The starting design is a 117-residue nanobody, modelled against a peptide methionine sulfoxide reductase from Alphaproteobacteria. It lies across several of the target's strands and reaches the loops around them. All structures and binding effects here are computed estimates that experiments would have to confirm.

Target sequence: MSVKSPTAFEEALAQLNDGHQEGDFNGRRWGATVHRSKDGRRVWLLAEQLGGREIVSFNLYRTNDSGSVLMPCEMSSEKVVEFVLHFRPDA

Starting nanobody: QLQLVESGGGLVQAGGSLRLSCTASGSVDRSGWFRQGPGKEREFVAVIFNDDGATYYVDSVKGRFTISRDNAKNTLYLQMNSLKSEDTAVYYCAAERSPSSTSKQYWGKGTRVTVSS

A model of the two together, with the target as the first chain:
Amino acid sequence: MSVKSPTAFEEALAQLNDGHQEGDFNGRRWGATVHRSKDGRRVWLLAEQLGGREIVSFNLYRTNDSGSVLMPCEMSSEKVVEFVLHFRPDA
Amino acid sequence: QLQLVESGGGLVQAGGSLRLSCTASGSVDRSGWFRQGPGKEREFVAVIFNDDGATYYVDSVKGRFTISRDNAKNTLYLQMNSLKSEDTAVYYCAAERSPSSTSKQYWGKGTRVTVSS
């Protein structure tokens, strides 16, 4: 799924630190792990609903042409975008 | 399909150590451990990323647990030291296959760790 990332998505993703964080999404507790490659070309995210079975996962690959390729894992790109936009990590 | 088989669980006294293993049937992009204690929610424990070897841990295990990989054996390890009763849980291996056009999270069946006081 090759979708240009909207400015809001990129801004929200940039606010998520590498590592494991807990927080809230859609009224539920979630854990989220973010990792960025050292060359800046890849972003992994894996999130799981605590006490439930939902998972959000994706790989984001940055291209040489300043584009990005979002590759969701068994869910829609809409769900990935909604998670990144609205996940509120604990302080 | 990717198959993940955990081993190394058992009964150990508090303060003791165990080493968990997870053998994958193929290459993985990231792999890690989750655990579920009796009557508790499943929680993240640790993850390692295959691209650069970066590791991340839940705060409660930092300094006590070490995640590592042997890529030649497709095997993930969790060295657990200074074990506490709250570490009692079924430990699950989890991984994402790579490279893949169909990224998917896979889970093992779990291995039981019991820490007695």

Residues are numbered sequentially along each chain, without an antibody scheme. The binder's Phe49, Asp51, Asp52 and Tyr56 gather around target His35, while its Asp29 meets target Trp44. Its framework residues Phe34 and Phe44 rest on target Glu48 and His20, and its CDR3 loop reaches target Leu46, Asn59, Cys73 and Glu74. Each variant edits the best binder so far, called the reference.

Q: The first variant combines Arg30Tyr, Ser103Ala, Lys104His and Gln105Met. Binder Arg30 and Gln105 touch target Leu46, Ser103 touches target Cys73, and Lys104 forms a salt bridge with target Glu74. Is this an improvement over the starting design?

A: Yes, a predicted improvement, and it becomes the reference. Tyr30 lies against target Trp44, His104 hydrogen-bonds to target Glu74, and Ala103 and Met105 keep their predecessors' partners. Less polar side chains may suit this partly hydrophobic surface, though no single edit can take the credit.

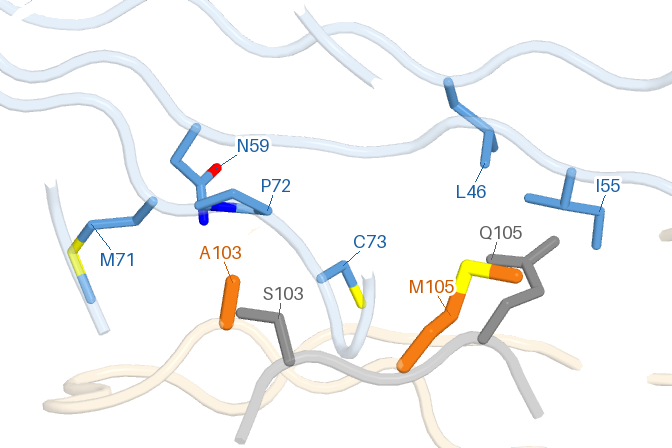
Ser103Ala and Gln105Met near target Leu46 and Cys73, with old side chains in gray, new ones in orange and target residues in blue. Here and below, any dashes link polar atoms that lie close in one sampled model; the discussion ignores those that don't recur across predictions.

Q: Binder Tyr30 touches target Trp44, and Tyr56 covers target Gly19, Thr33 and His35, hydrogen-bonding to the last. Is Tyr30Ile with Tyr56Leu an improvement or a regression?

A: A predicted regression, so the reference stays. Both replacements touch the same partners, but target His35 loses its hydrogen bonds to binder positions 56 and 51. Aliphatic side chains may be incomplete substitutes for tyrosine's ring and hydroxyl.

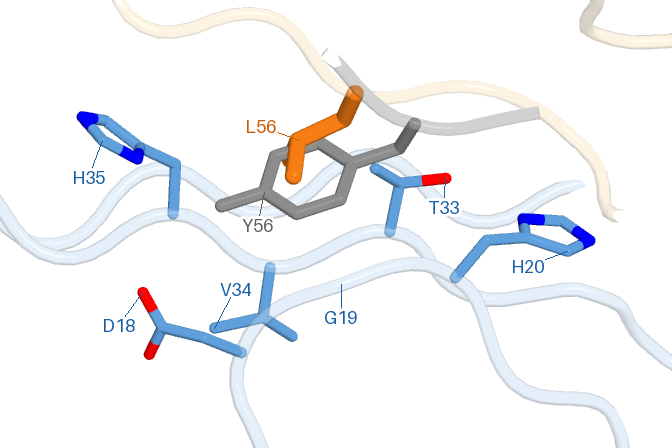
Tyr56Leu beside target Gly19, Thr33 and His35.

Q: Binder Ala54 only grazes target His35, while His104 hydrogen-bonds to target Glu74. What's the verdict on Ala54Lys with His104Ser?

A: Unfavourable, with much weaker binding predicted. The variant cannot be placed reliably on the target, so there are no contacts to explain the drop.

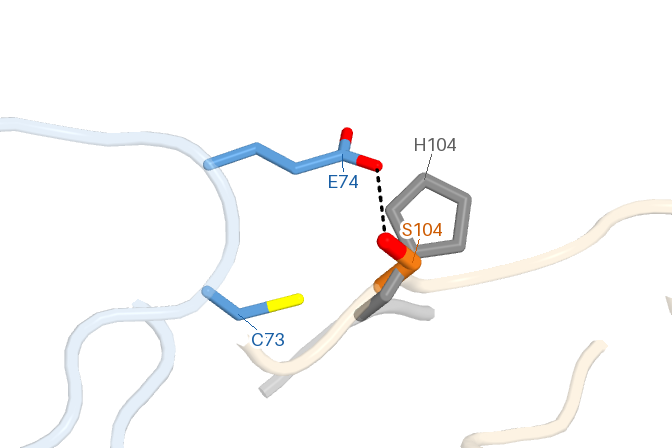
His104Ser beside target Cys73 and Glu74.

Q: His104Asp with Met105Tyr replaces the binder's histidine at target Glu74 and its methionine at target Leu46. Is this variant expected to bind less well than the reference?

A: Yes, its predicted binding is far weaker, and no trustworthy bound arrangement emerges. Aspartate could repel the target's glutamate, or tyrosine could be too bulky, but both ideas are conjecture.

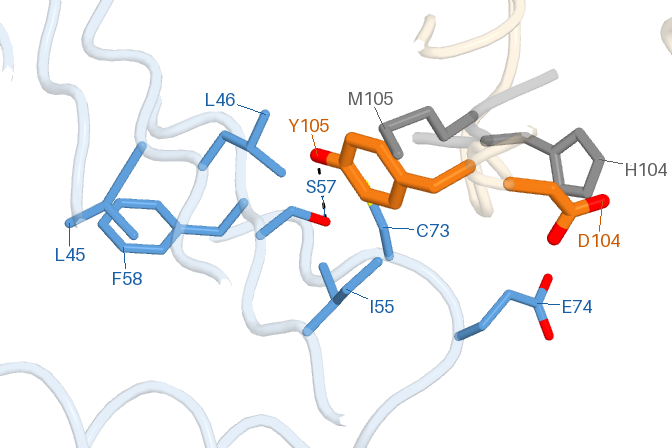
Met105Tyr and His104Asp near target Leu46, Cys73 and Glu74.

Q: Binder Asp29 touches target Trp44 and forms a salt bridge with target Arg42, while binder Tyr56 sits over target Gly19, Thr33 and His35. Does Asp29Thr with Tyr56Arg improve on the reference?

A: No, it's predicted to be a large step backward, with no dependable model of the complex. Losing the salt bridge, or exchanging a flat ring for a flexible charged chain, could be responsible.

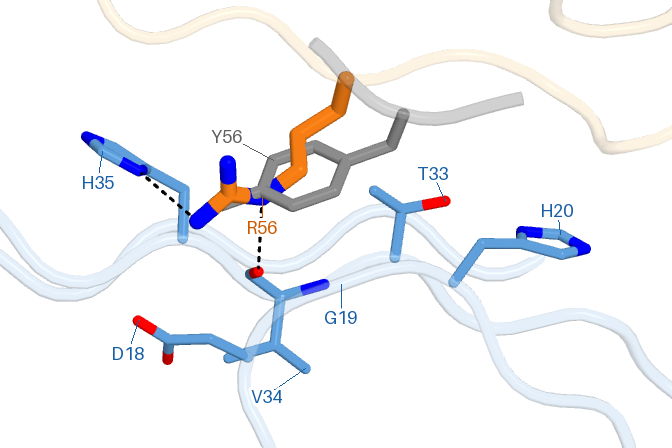
Tyr56Arg near target Gly19, Thr33 and His35.

Q: Binder Glu96 hydrogen-bonds to target Asn59, and binder Ser98 has no lasting contact. Is Glu96Met with Ser98Thr a gain or a loss for predicted binding?

A: A computed gain, and both edits are carried forward. Met96 rests against target Asn59, while Thr98 takes over the hydrogen bonding to it and touches target Met71. Elsewhere, binder Asp29 trades its salt bridge for a hydrogen bond to target Trp44, and Tyr30 bonds to target Ser57. The pair plausibly adds nonpolar contact while keeping the asparagine satisfied.

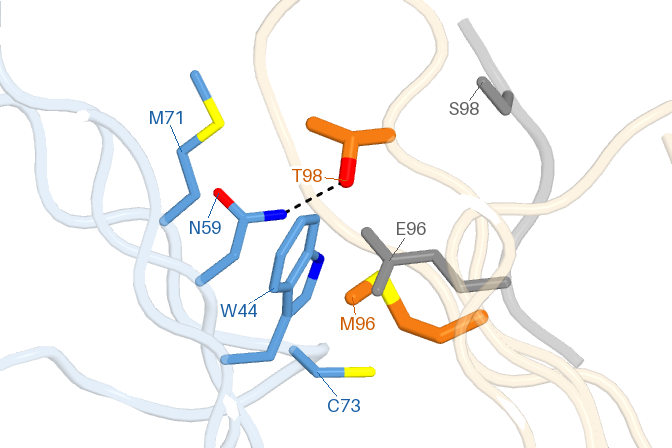
Glu96Met and Ser98Thr around target Asn59 and Met71.

Q: Neither Arg97 nor Thr102 in the binder touches the target consistently. What's the verdict on Arg97Gln with Thr102Arg?

A: Favourable: predicted binding improves, making this the reference. Gln97 still has no regular partner, but Arg102 hydrogen-bonds to the backbone of target Cys73 and Met75. The binder's own backbone at 103 and 105 bonds to target Pro72 and Glu74, and Asp29 bonds to target Asn59, although His104 loses its hydrogen bond. A better-seated loop may explain the gain.

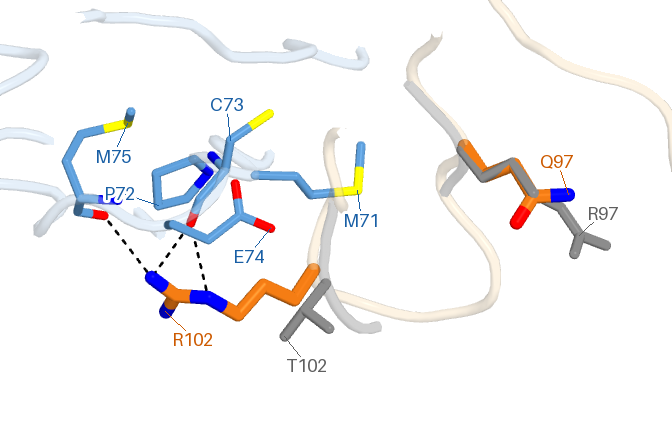
Thr102Arg and Arg97Gln with the target stretch from Met71 to Met75.

Q: Binder Thr55 and Pro99 also lack persistent target contacts. Would one expect Thr55Ala with Pro99Val to bind less well?

A: No, one would expect better binding, and both edits join the reference. Neither new residue settles against the target. Binder Val47 gains contact with target Thr33 and His104 regains its bond to target Glu74, while some other contacts lapse, including Arg102's bond to target Met75. Removing proline may let the loop relax, but the contacts offer no clear explanation.

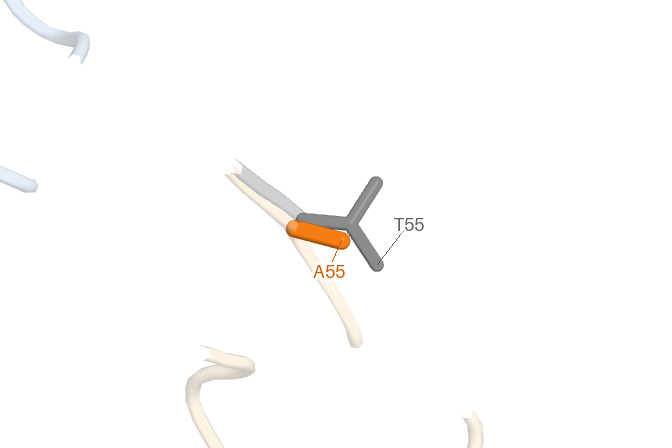
Thr55Ala, with no target residue near enough to be drawn.

Q: Binder Met96 leans on target Asn59, and His104 bonds to target Glu74. Is Met96Lys with His104Asn an improvement over the reference?

A: No, the prediction is a large step backward. Lys96 hydrogen-bonds to target Asn59 and the backbone of target Phe58, while Asn104 loses the glutamate and merely brushes target Cys73. The new bonds may not repay the cost of drawing a charged lysine out of water.

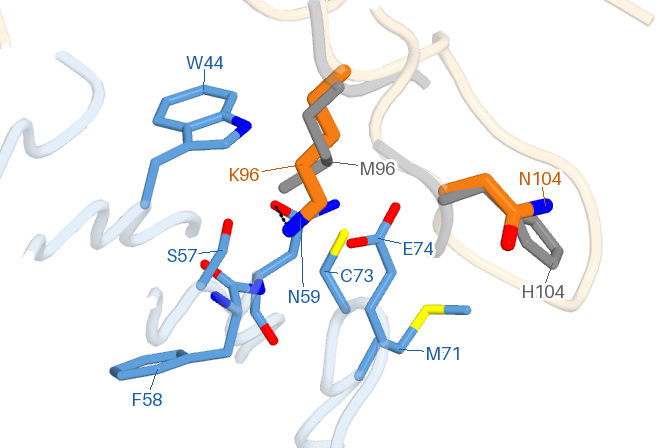
Met96Lys and His104Asn near target Phe58, Asn59, Cys73 and Glu74.

Q: Binder Val28 has no stable contact, Ala54 and Ser101 skim target His35 and Met71, and His104 bonds to target Glu74. Is the combination of Val28Thr, Ala54Lys, Ser101Gly and His104Ser an improvement or a regression?

A: Neither; it is predicted to perform on par, and the reference stays. Lys54 touches target His35 and Ser104 touches target Glu74, while Thr28 and Gly101 add no contacts. Ala54Lys with His104Ser fares very badly on the earlier reference, so its effect seems to depend on the surrounding sequence.

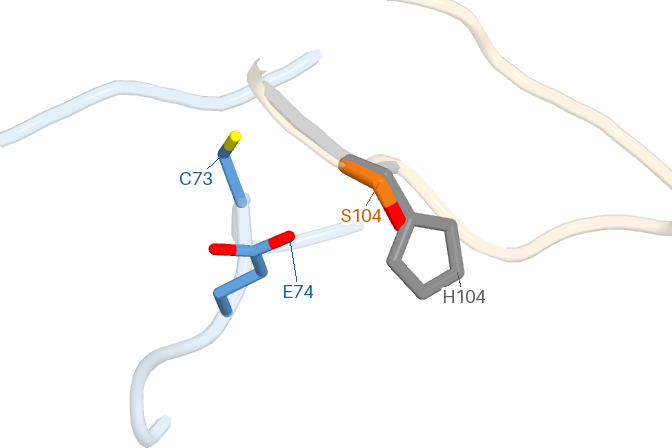
His104Ser next to target Cys73 and Glu74.

Q: Binder Asp51 hydrogen-bonds to target His35 and touches target Trp44, while Met96 contacts target Asn59. What's the verdict on Asp51Gln with Met96Lys?

A: Unfavourable, with far weaker modelled binding. Gln51 bonds to target Arg42 in place of His35, and Lys96 bonds to target Asn59 and touches target Cys73. Binder Asp29 loses its hold on target Trp44 and Asn59. Both variants containing Lys96 fall sharply, which suggests that positive charge is unwelcome there, though neither tests it alone.

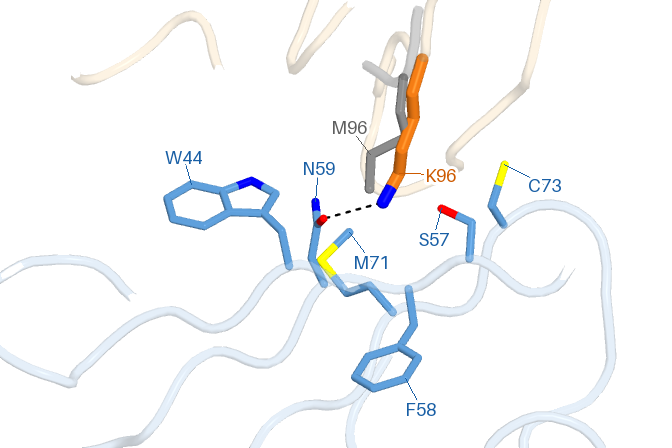
Met96Lys among target Trp44, Asn59 and Cys73.

Q: Binder Asp52 hydrogen-bonds to target His35, and Ala103 sits against target Cys73. Is Asp52Ser with Ala103Asp expected to bind less well than the reference?

A: Yes, its computed binding is weaker. Ser52 hardly reaches target His35. Asp103 bonds to target Asn59, lies along target Met71 to Cys73 and makes a backbone bond with target Glu74. Yet binder Asp29 and Met96 both lose target Asn59, so the new aspartate may be displacing useful partners.

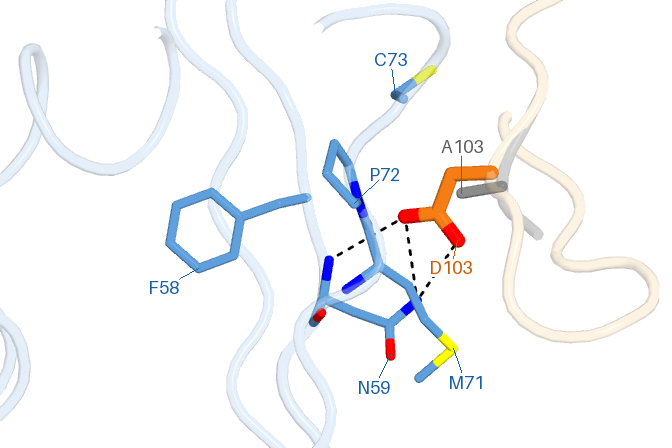
Ala103Asp near target Asn59, Met71, Pro72 and Cys73.

Q: Binder Ala103 and Met105 now both rest on target Cys73. Does Ala103Leu with Met105Glu improve on the reference?

A: No, predicted binding falls a long way. Both keep that contact, Leu103 extends to target Phe58 and Asn59, and Glu105's backbone bonds to target Glu74. However, binder Asp29 leaves target Trp44, and Tyr30 shifts from target Leu46 to Trp44. Added bulk or charge may unsettle the neighbouring loop.

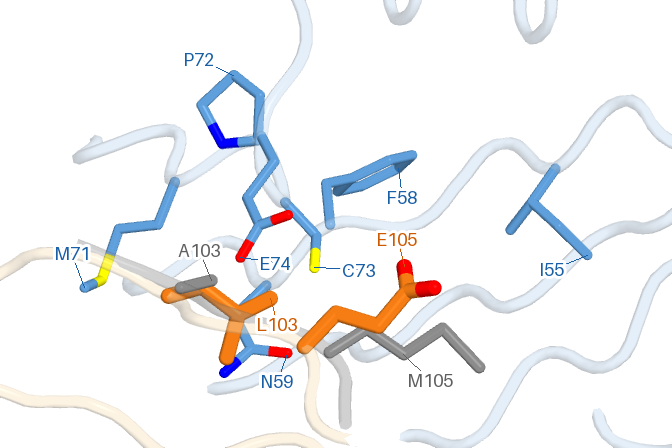
Ala103Leu and Met105Glu near target Phe58, Asn59, Cys73 and Glu74.

Q: Ala103Leu and Met105Glu, both at target Cys73, return alongside Val28Thr and Ser101Gly, at binder positions with little or no contact. Is this an improvement or a regression over the reference?

A: A large computed regression. Leu103 touches target Ser57, Phe58 and Cys73, and Glu105 touches target Ile55 and Cys73, while Thr28 and Gly101 find no new partners. Binder Asp29 again loses target Trp44, and this time Asn59 too. The shared pair of edits is the likely cause.

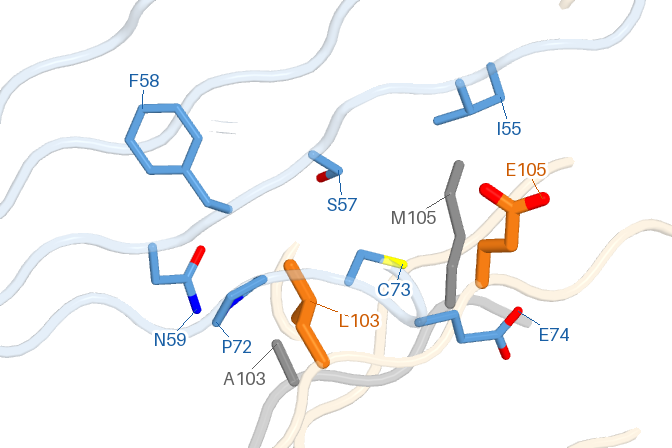
Ala103Leu and Met105Glu beside target Ile55, Ser57, Phe58 and Cys73.

Q: Binder Val47 touches target Thr33 and Leu46, and binder Phe49 nestles among target Thr33, His35 and Trp44. What's the verdict on Val47Trp with Phe49Ser?

A: Strongly unfavourable in the prediction, which finds no convincing placement. Serine presumably leaves a gap where the ring sits, while tryptophan may crowd a space suited to valine.

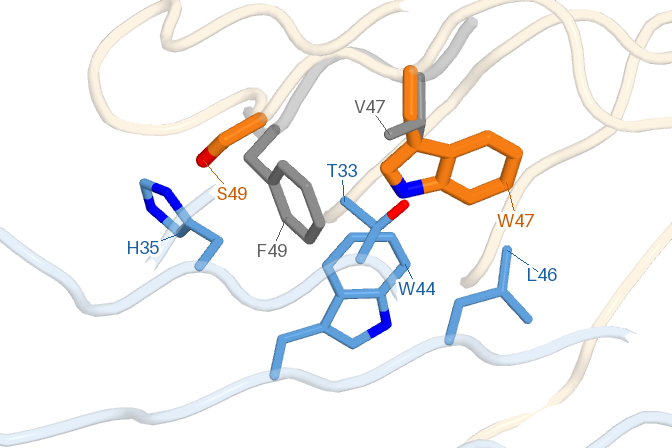
Phe49Ser and Val47Trp over target Thr33, His35, Trp44 and Leu46.

Q: Binder Asp52 and Tyr56 both hydrogen-bond to target His35, and the tyrosine also covers target Gly19 and Thr33. Would one expect Asp52Glu with Tyr56Leu to bind less well?

A: Yes, much weaker binding is expected, and the bound geometry is too uncertain to read. Leucine cannot supply tyrosine's hydrogen bond, and glutamate may overshoot the histidine. Each variant replacing Tyr56 has lost ground, though always with a second edit present.

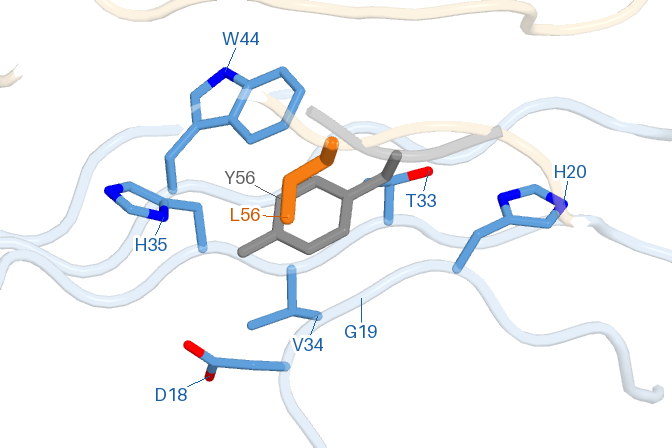
Tyr56Leu near target Gly19, Thr33, His35 and Trp44.

Q: In the current reference, binder Ser101 and Arg102 make only glancing contact with target Met71. Is Ser101Gly with Arg102Thr an improvement?

A: No, it's predicted to be on par, and the reference stays. The new residues touch target Met71 just as lightly, and binder Asp29 loses its bond to target Asn59. Despite its earlier hydrogen bonds, Arg102 appears dispensable in this setting.

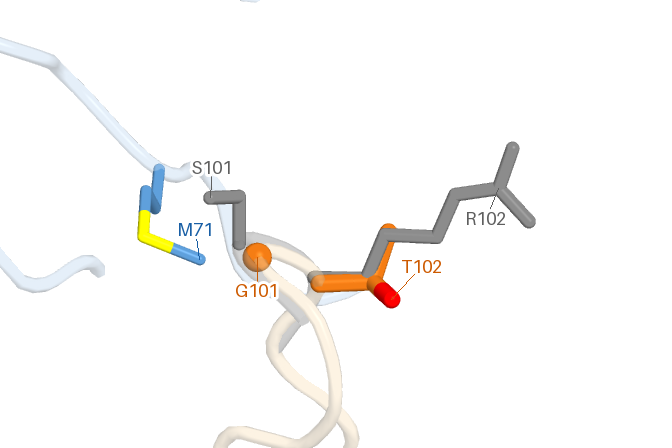
Ser101Gly and Arg102Thr beside target Met71.

The best design overall is the reference reached with Thr55Ala and Pro99Val. It also carries Arg30Tyr, Glu96Met, Arg97Gln, Ser98Thr, Thr102Arg, Ser103Ala, Lys104His and Gln105Met. It is predicted to bind far better than the start, and its interface is modelled with confidence.

Final nanobody: QLQLVESGGGLVQAGGSLRLSCTASGSVDYSGWFRQGPGKEREFVAVIFNDDGAAYYVDSVKGRFTISRDNAKNTLYLQMNSLKSEDTAVYYCAAMQTVSSRAHMYWGKGTRVTVSS

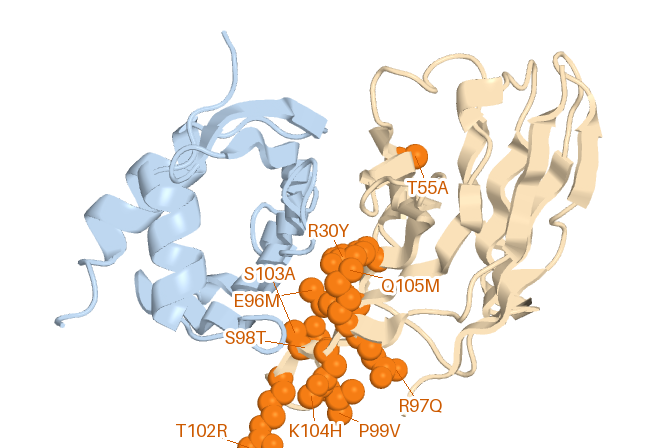
The whole final complex, with the target in pale blue, the binder in pale orange and side chains that differ from the start as orange spheres.

On the target's strands, the predictions favour aromatic and hydrophobic side chains edged with hydrogen bonds. Binder Phe49 and Tyr56 cover target Thr33 and His35, with the short acids Asp51 and Asp52 bonding to that histidine. Binder Tyr30, Phe34, Phe44 and Val47 surround target Leu46, and binder Asp29 links target Trp44 and Asn59. At the rim, binder Glu41 and Arg42 hold the target loop around Arg53.

In CDR3, they favour uncharged Met96 and Thr98 against target Asn59, and small Ala103 with nonpolar Met105 against target Cys73. Binder His104 suits target Glu74, although serine is tolerated in one setting, and binder positions 28, 101 and 102 appear to allow some freedom.

Because the edits come in groups, the cautions are inferences. The predictions disfavour variants that remove the binder's rings at 49 or 56, replace its aspartates at 29, 51 or 52, put lysine at 96, enlarge 103, or add an acid at 103 to 105. New contacts in CDR3 are a poor trade in these variants when they come with the loss of established ones at target Trp44 and His35.